Student: A phenylalanine sits beside a proline in a loop of our target, a bacterial DUF427 domain-containing protein. How does the 73-residue minibinder meet it?

Target: MTQGHTITIDKSGERVRVVRDGQILAESDRALVLRETGCPPRYYLPPEDVRLDLLAASDTHTHCPFKGTASYWSLPGAADLAWAYPDPKPGVAEIKDHLCFYDVEVF

Starting binder: SLSPSEMLVEMLQPIPPNRDYFPEIAKDPSMKEKFLKWLKDKGIDLDEMEFEDDEELMIKAIELYNQFKAETN

Co-folded model of the target and the binder:
Amino acid sequence: MTQGHTITIDKSGERVRVVRDGQILAESDRALVLRETGCPPRYYLPPEDVRLDLLAASDTHTHCPFKGTASYWSLPGAADLAWAYPDPKPGVAEIKDHLCFYDVEVF
Amino acid sequence: SLSPSEMLVEMLQPIPPNRDYFPEIAKDPSMKEKFLKWLKDKGIDLDEMEFEDDEELMIKAIELYNQFKAETN
Repeated sequence: MTQGHTITIDKSGERVRVVRDGQILAESDRALVLRETGCPPRYYLPPEDVRLDLLAASDTHTHCPFKGTASYWSLPGAADLAWAYPDPKPGVAEIKDHLCFYDVEVF
Repeated sequence: SLSPSEMLVEMLQPIPPNRDYFPEIAKDPSMKEKFLKWLKDKGIDLDEMEFEDDEELMIKAIELYNQFKAETN
């Protein structure tokens, strides 16, 4: 049993918006908030609430022992600004295909 | 395959999600080398430990990194 490291996922209840260079890239009232020991909260947005048509899928993939393999999306001038876990580990299955951005506005 | 010590080096790369676990390294690359030196000076050798999986190794790495920060801040 692994001590001291926990991940919880809850419906945020907050409005979350992602804006870059005056462009709204995402906005959701349905974000999941992932809380992890020692980390800032991270907001995972349903793909339906993200302007995926404005983003380019990246060849970047990274592996997290706790969450699985992340896929990334980019904009010109902002490489790999968003990520998601299409096949998350069981402990975080709720965030499947939800996109997370580095910078978000929370209301 | 990577030894635990080699895996630690990969885990310290400043990319998500590892960036959240080691944020000072993302800001200052020299912190990685300082942390690795601190481990050596403390006599901590991950290759002499047994880990069931990568989760256990990552949790240990985070614990050690937090100790390093506490002792050097």

Tutor: Every structure and binding outcome here is computed, not measured. That residue is target Phe66, next to Pro65, and a binder helix lays Asp54, Glu55, Met58 and Ile59 against the pair. The binder's stretch from Ile15 to Tyr21 runs from target Thr62 and Tyr72 across to Glu36 and Arg42. This design is our first baseline.

Student: Does editing the binder with P16E, D54V and I59V leave binding unchanged?

Tutor: No, predicted binding goes down, and the mutant has no reliable pose. Binder Pro16 rests against target Tyr72, Trp83 and Tyr102, an aromatic patch that may suit a charge poorly, but either valine could also contribute.

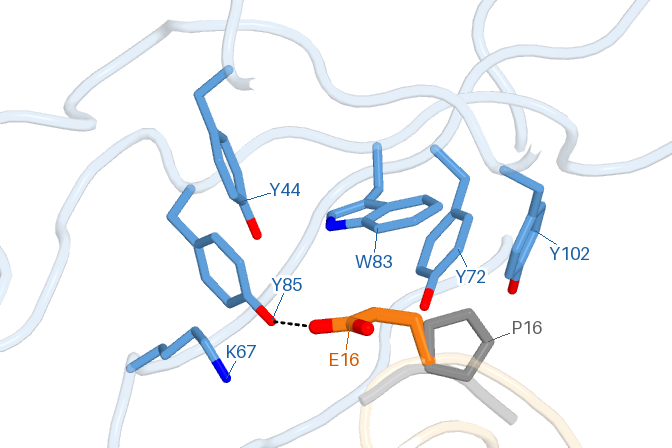
P16E near target Tyr72, Trp83 and Tyr102, with the old side chain gray, the new one orange and target residues blue. Dashes in these pictures mark polar contacts in a single prediction; a bond that most other predictions lack is treated as absent in the text.

Student: Summarise what Y21K does to binding.

Tutor: Greatly reduced binding is predicted, with no dependable placement. Binder Tyr21 hydrogen-bonds to target Glu36 and Lys67 and lies against Cys39 and Phe66. Lysine probably loses that packing and brings a like charge near target Lys67.

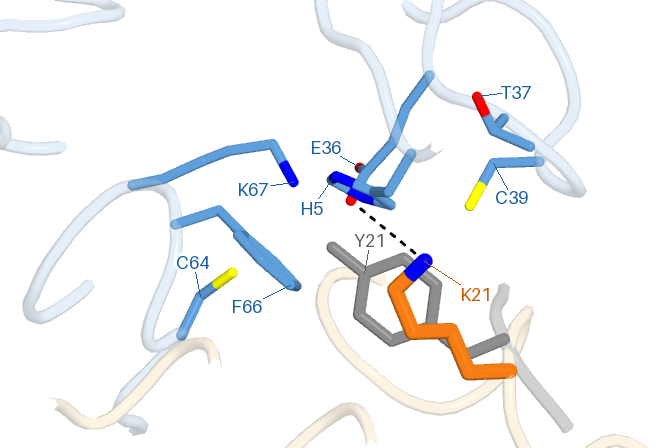
Y21K among target Glu36, Cys39, Phe66 and Lys67.

Student: Estimate whether I15P improves, impairs or maintains binding.

Tutor: It likely improves binding, by prediction, and becomes the baseline. In the binder loop, isoleucine touches only target Thr62, while proline also reaches Thr60 and Tyr72. Its ring restricts the backbone, which may hold the loop in a fitting shape.

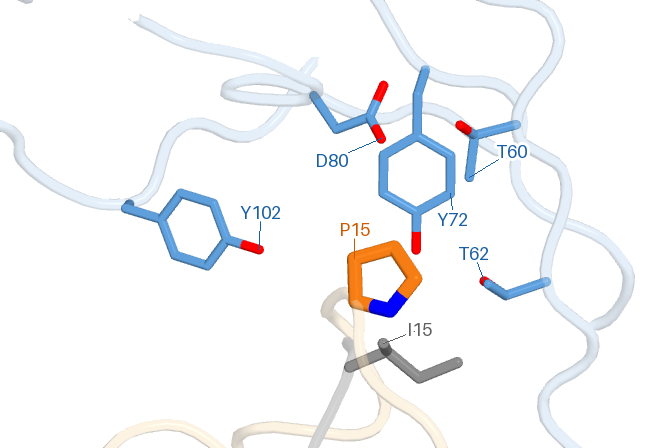
I15P beside target Thr60, Thr62 and Tyr72.

Student: Is N18L with Y21H an upgrade or a downgrade?

Tutor: A predicted downgrade. Binder Asn18 only grazes target His63 and Cys64, and leucine settles against Cys64. Binder His21 keeps the hydrogen bond to target Glu36 but loses Lys67, Cys64 and Phe66. Either edit could be responsible.

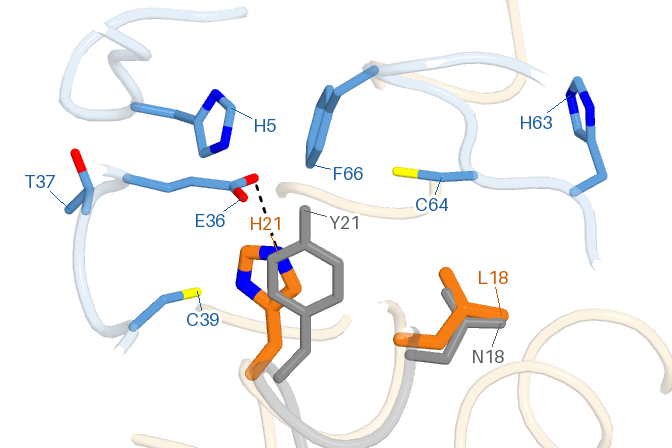
Y21H and N18L with target Glu36, His63, Cys64 and Phe66.

Student: Rate N18L with I59L: helps, hurts or neutral?

Tutor: It hurts modelled binding. Binder Leu18 again meets target Cys64, while Leu59 keeps target His5 and Phe66 but loses Thr2. These small shifts don't clearly explain the drop.

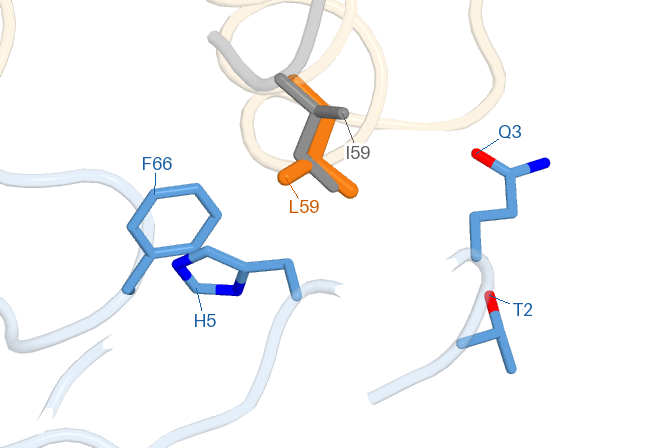
I59L near target Thr2, His5 and Phe66.

Student: Does I59L alone leave binding unchanged?

Tutor: Yes, predicted binding is about the same, and the baseline keeps Ile59. Leucine still covers target His5 and Phe66, so the lost Thr2 contact seems dispensable. That points to N18L as the previous mutant's problem.

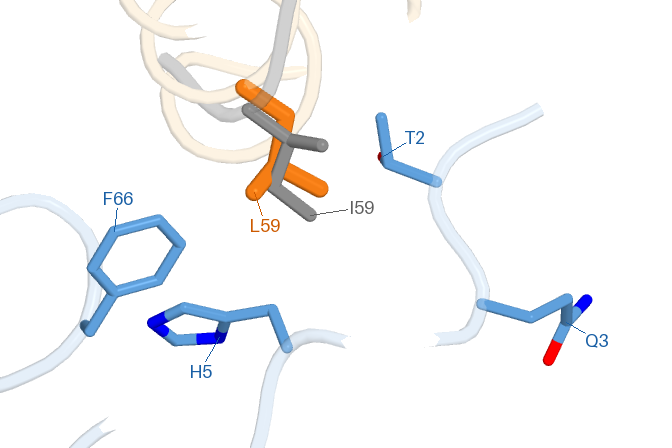
I59L with target Thr2, Gln3, His5 and Phe66.

Student: Sum up the consequence of N18L with D53S.

Tutor: Reduced binding is expected, despite a new salt bridge from binder Glu55 to target Lys89. Binder position 53, in a loop, makes no lasting contact either way. Suspicion again falls on Leu18, against target Cys64, though it isn't isolated.

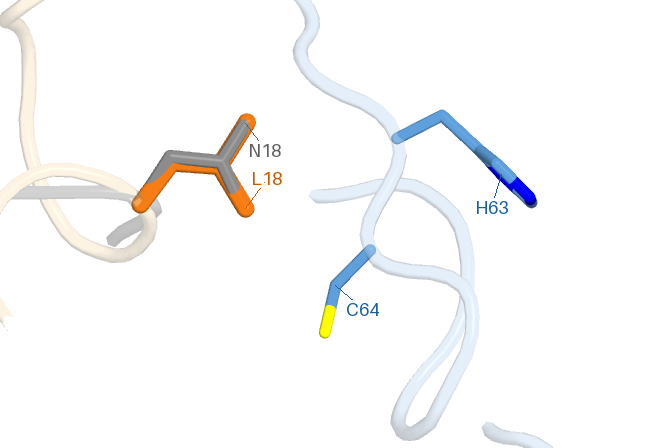
N18L beside target His63 and Cys64.

Student: Would E55D improve, impair or maintain binding?

Tutor: It is predicted to impair binding severely, leaving no trustworthy pose. Binder Glu55 lies along target Pro65 and Phe66. Aspartate keeps the charge but is a carbon shorter, so reach probably matters.

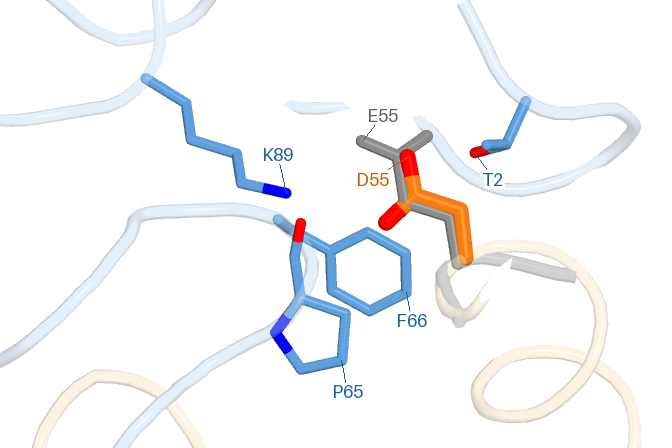
E55D laid onto the earlier pose, near target Pro65, Phe66 and Lys89.

Student: Is M58A a step up or down from the baseline?

Tutor: A step down in computed binding. Alanine still touches target Pro65 and Phe66, as methionine does, but presumably buries less of their nonpolar surface.

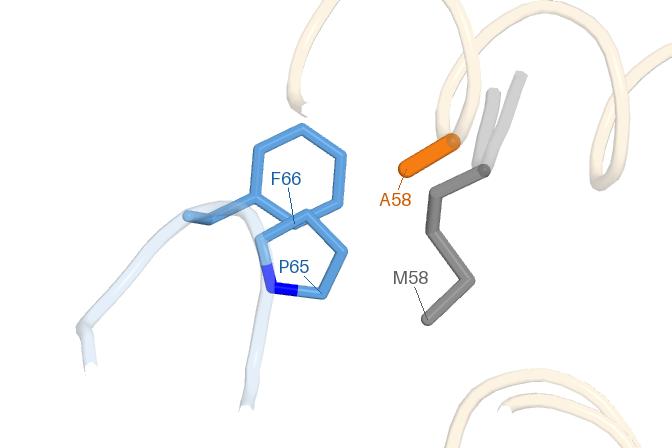
M58A against target Pro65 and Phe66.

Student: Does N18W help, hurt or do neither?

Tutor: It hurts predicted binding. Where asparagine merely brushes the target, tryptophan leans on His63 and hydrogen-bonds to its backbone. The added contacts don't explain the loss.

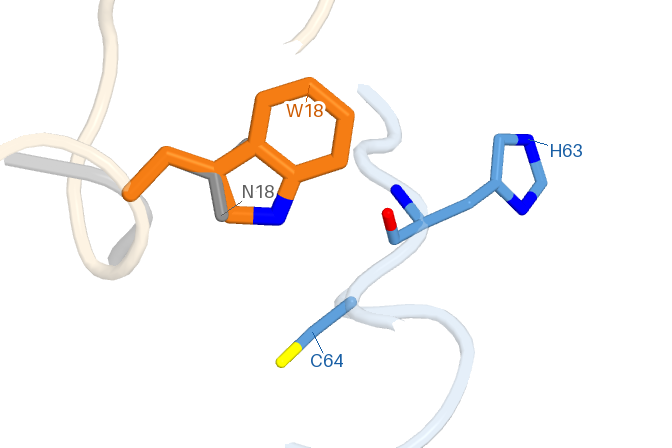
N18W beside target His63 and Cys64.

Student: Does Y21H with I59L leave binding unchanged?

Tutor: No, modelled binding goes down. Histidine again gives up target Lys67, Cys64 and Phe66, and leucine gives up Thr2. Since I59L alone is about neutral, the smaller ring at binder position 21 is the likelier cause.

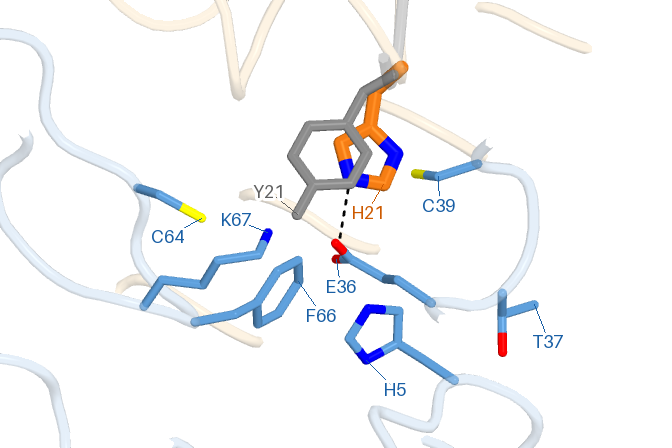
Y21H among target Glu36, Cys64, Phe66 and Lys67.

Student: Summarise the effect of P14S, Y21H and D54E together.

Tutor: Greatly enhanced binding is predicted, making this the baseline. Binder Asp54 touches only target Pro65; the longer Glu54 adds a hydrogen bond to target His63 and a salt bridge to Lys89. Binder Ser14 skims target Thr62, and His21 keeps target Glu36, Cys39 and Phe66 while losing Lys67 and Cys64. Elsewhere, binder Asn18 gains a hydrogen bond to the backbone of target His63, and binder Arg19 leaves target Tyr102. Glutamate's reach is a plausible explanation, but no single edit can take the credit.

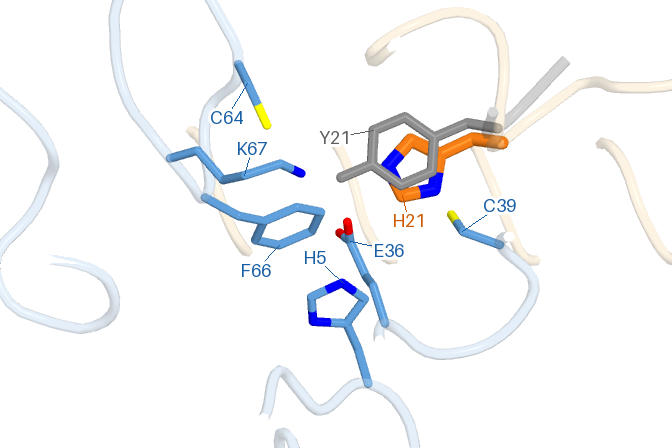
Y21H with target Glu36, Cys39, Phe66 and Lys67.

Student: Estimate the effect of N18W on this baseline.

Tutor: It is expected to impair binding sharply, and no convincing pose emerges. Binder Asn18 now bonds to the backbone of target His63, and a bulky indole may not fit that arrangement.

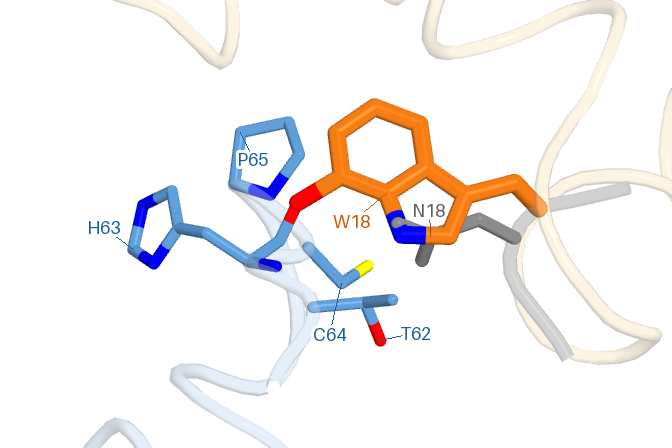
N18W near target Thr62, His63, Cys64 and Pro65.

Student: Should P15K, N18M and H21Y together count as an upgrade or a downgrade?

Tutor: A large predicted downgrade. Tyrosine regains target Lys67 and Cys64, but lysine loses target Tyr72, and methionine trades the His63 backbone bond for contact with Cys64. Binder Ile59 also shifts from target His5 to Thr2. The losses may outweigh the gains, though the edits can't be separated.

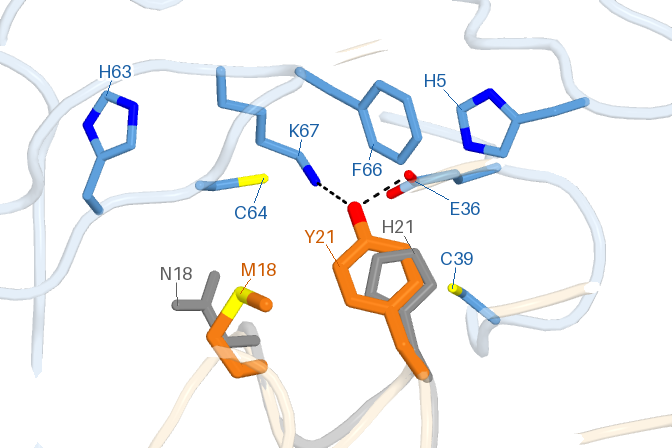
H21Y and N18M with target Glu36, His63, Cys64 and Lys67.

Student: Rate D20N: helps, hurts or neutral?

Tutor: It badly hurts computed binding. Binder Asp20 sits against target Cys39 and Pro40 and forms a salt bridge with Arg42. Asparagine, similar in size but uncharged, holds none of these, suggesting the charge anchors this stretch. Binder Pro15 also loses target Tyr72, and His21 loses target Phe66.

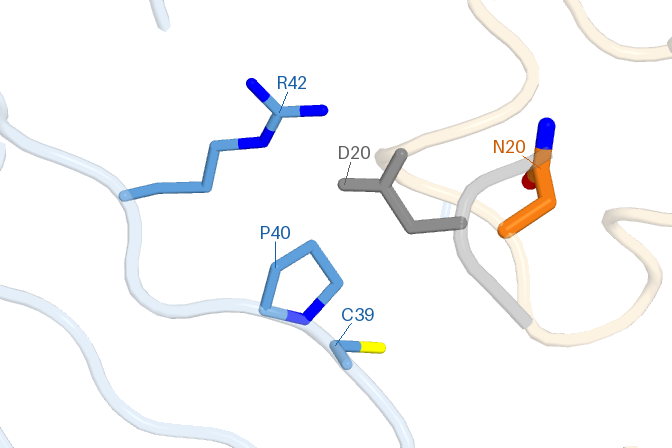
D20N beside target Cys39, Pro40 and Arg42.

Student: Does E55D leave this baseline's binding unchanged?

Tutor: No, predicted binding goes down. Aspartate keeps target Pro65 and bonds to His63 and Lys89, but leaves Phe66. Binder Pro15 loses target Tyr72, and His21 loses target Glu36. Again the shorter side chain seems a poorer fit, even with new polar partners.

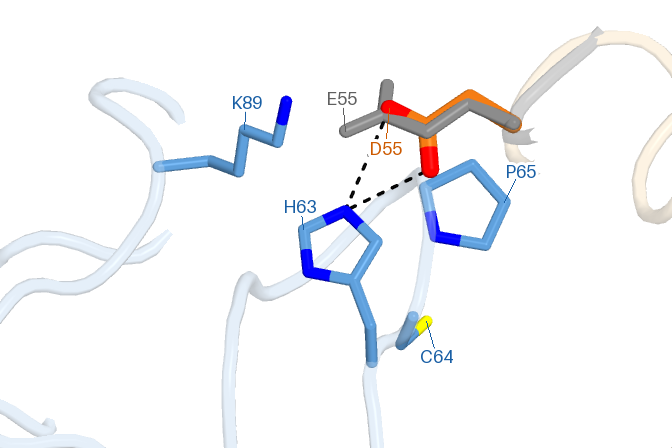
E55D with the old binder laid onto the new pose, near target His63, Pro65 and Lys89.

Student: Would E54I with I59T improve, impair or maintain binding?

Tutor: It is predicted to impair binding greatly, with no reliable placement. Isoleucine cannot make glutamate's polar bonds to target His63 and Lys89, and threonine offers less nonpolar surface to target His5 and Phe66. Either or both could matter.

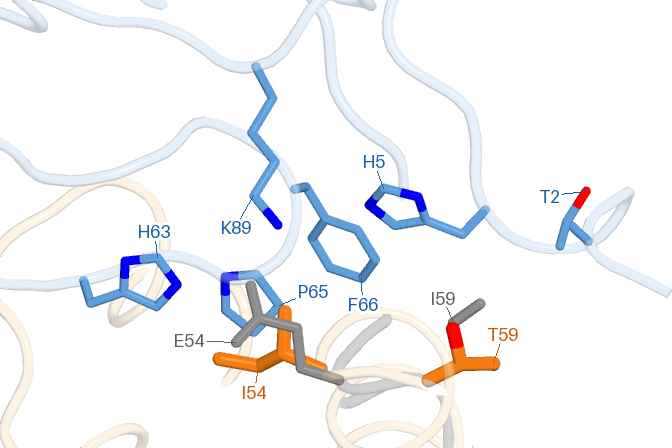
E54I and I59T laid onto the earlier pose, near target His5, His63, Phe66 and Lys89.

Student: Is H21I with F68W an upgrade or a downgrade?

Tutor: A predicted upgrade, and the new baseline. Binder position 21 leaves target Glu36, Cys39 and Phe66 to rest on His5. Binder Ile62 also meets that histidine, while binder Ile59 lets it go. Position 68 makes no lasting target contact before or after. Nonpolar packing around target His5 may help, but an indirect effect of the tryptophan can't be excluded.

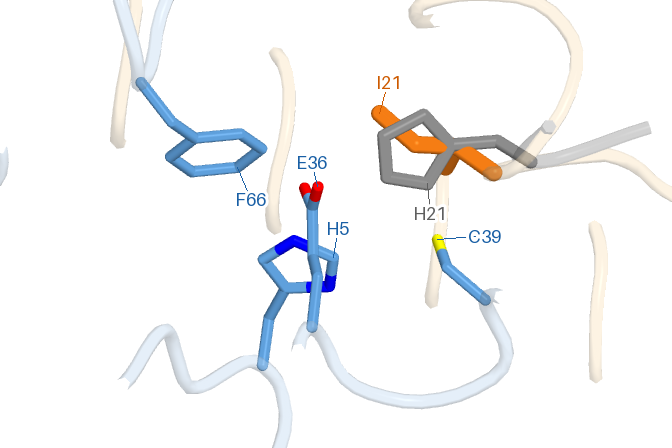
H21I among target His5, Glu36, Cys39 and Phe66.

Student: Which design comes out best overall?

Tutor: That mutant, which carries P14S, I15P, Y21I, D54E and F68W relative to the start. Its predicted binding is far better than the starting design's, and its interface is modelled with confidence.

Final binder: SLSPSEMLVEMLQSPPPNRDIFPEIAKDPSMKEKFLKWLKDKGIDLDEMEFEDEEELMIKAIELYNQWKAETN

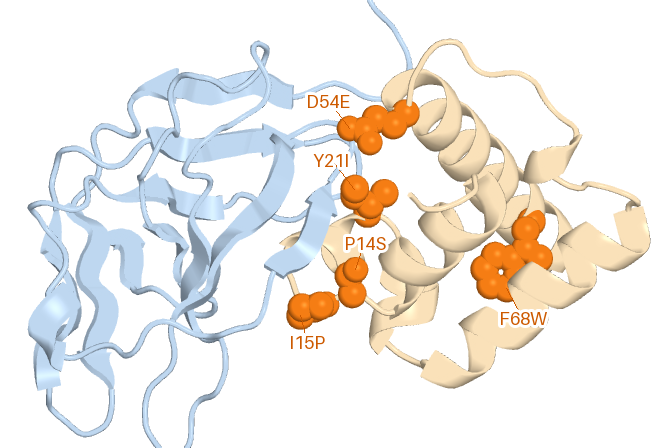
The final complex, with the target pale blue, the binder pale orange and side chains that differ from the start as orange spheres.

Student: What does this target want from a binder?

Tutor: The predictions favor covering target Pro65 and Phe66 with long or nonpolar side chains, here binder Glu55, Met58, Ile59 and Ile62. They also favor binder prolines at 15 to 17 along target Thr62, Tyr72, Trp83 and Tyr102. Around that packing sit polar anchors: binder Asp20 for target Arg42, Glu54 for target His63 and Lys89, and Asn18 for the target's His63 backbone. Binder position 21 is more dependent on context, and the best design has isoleucine there, against target His5.

On the binder, the predictions argue against removing the charge at 20, shortening 55 or 58, putting lysine at 21, or placing large nonpolar residues at 18, even when they add contacts.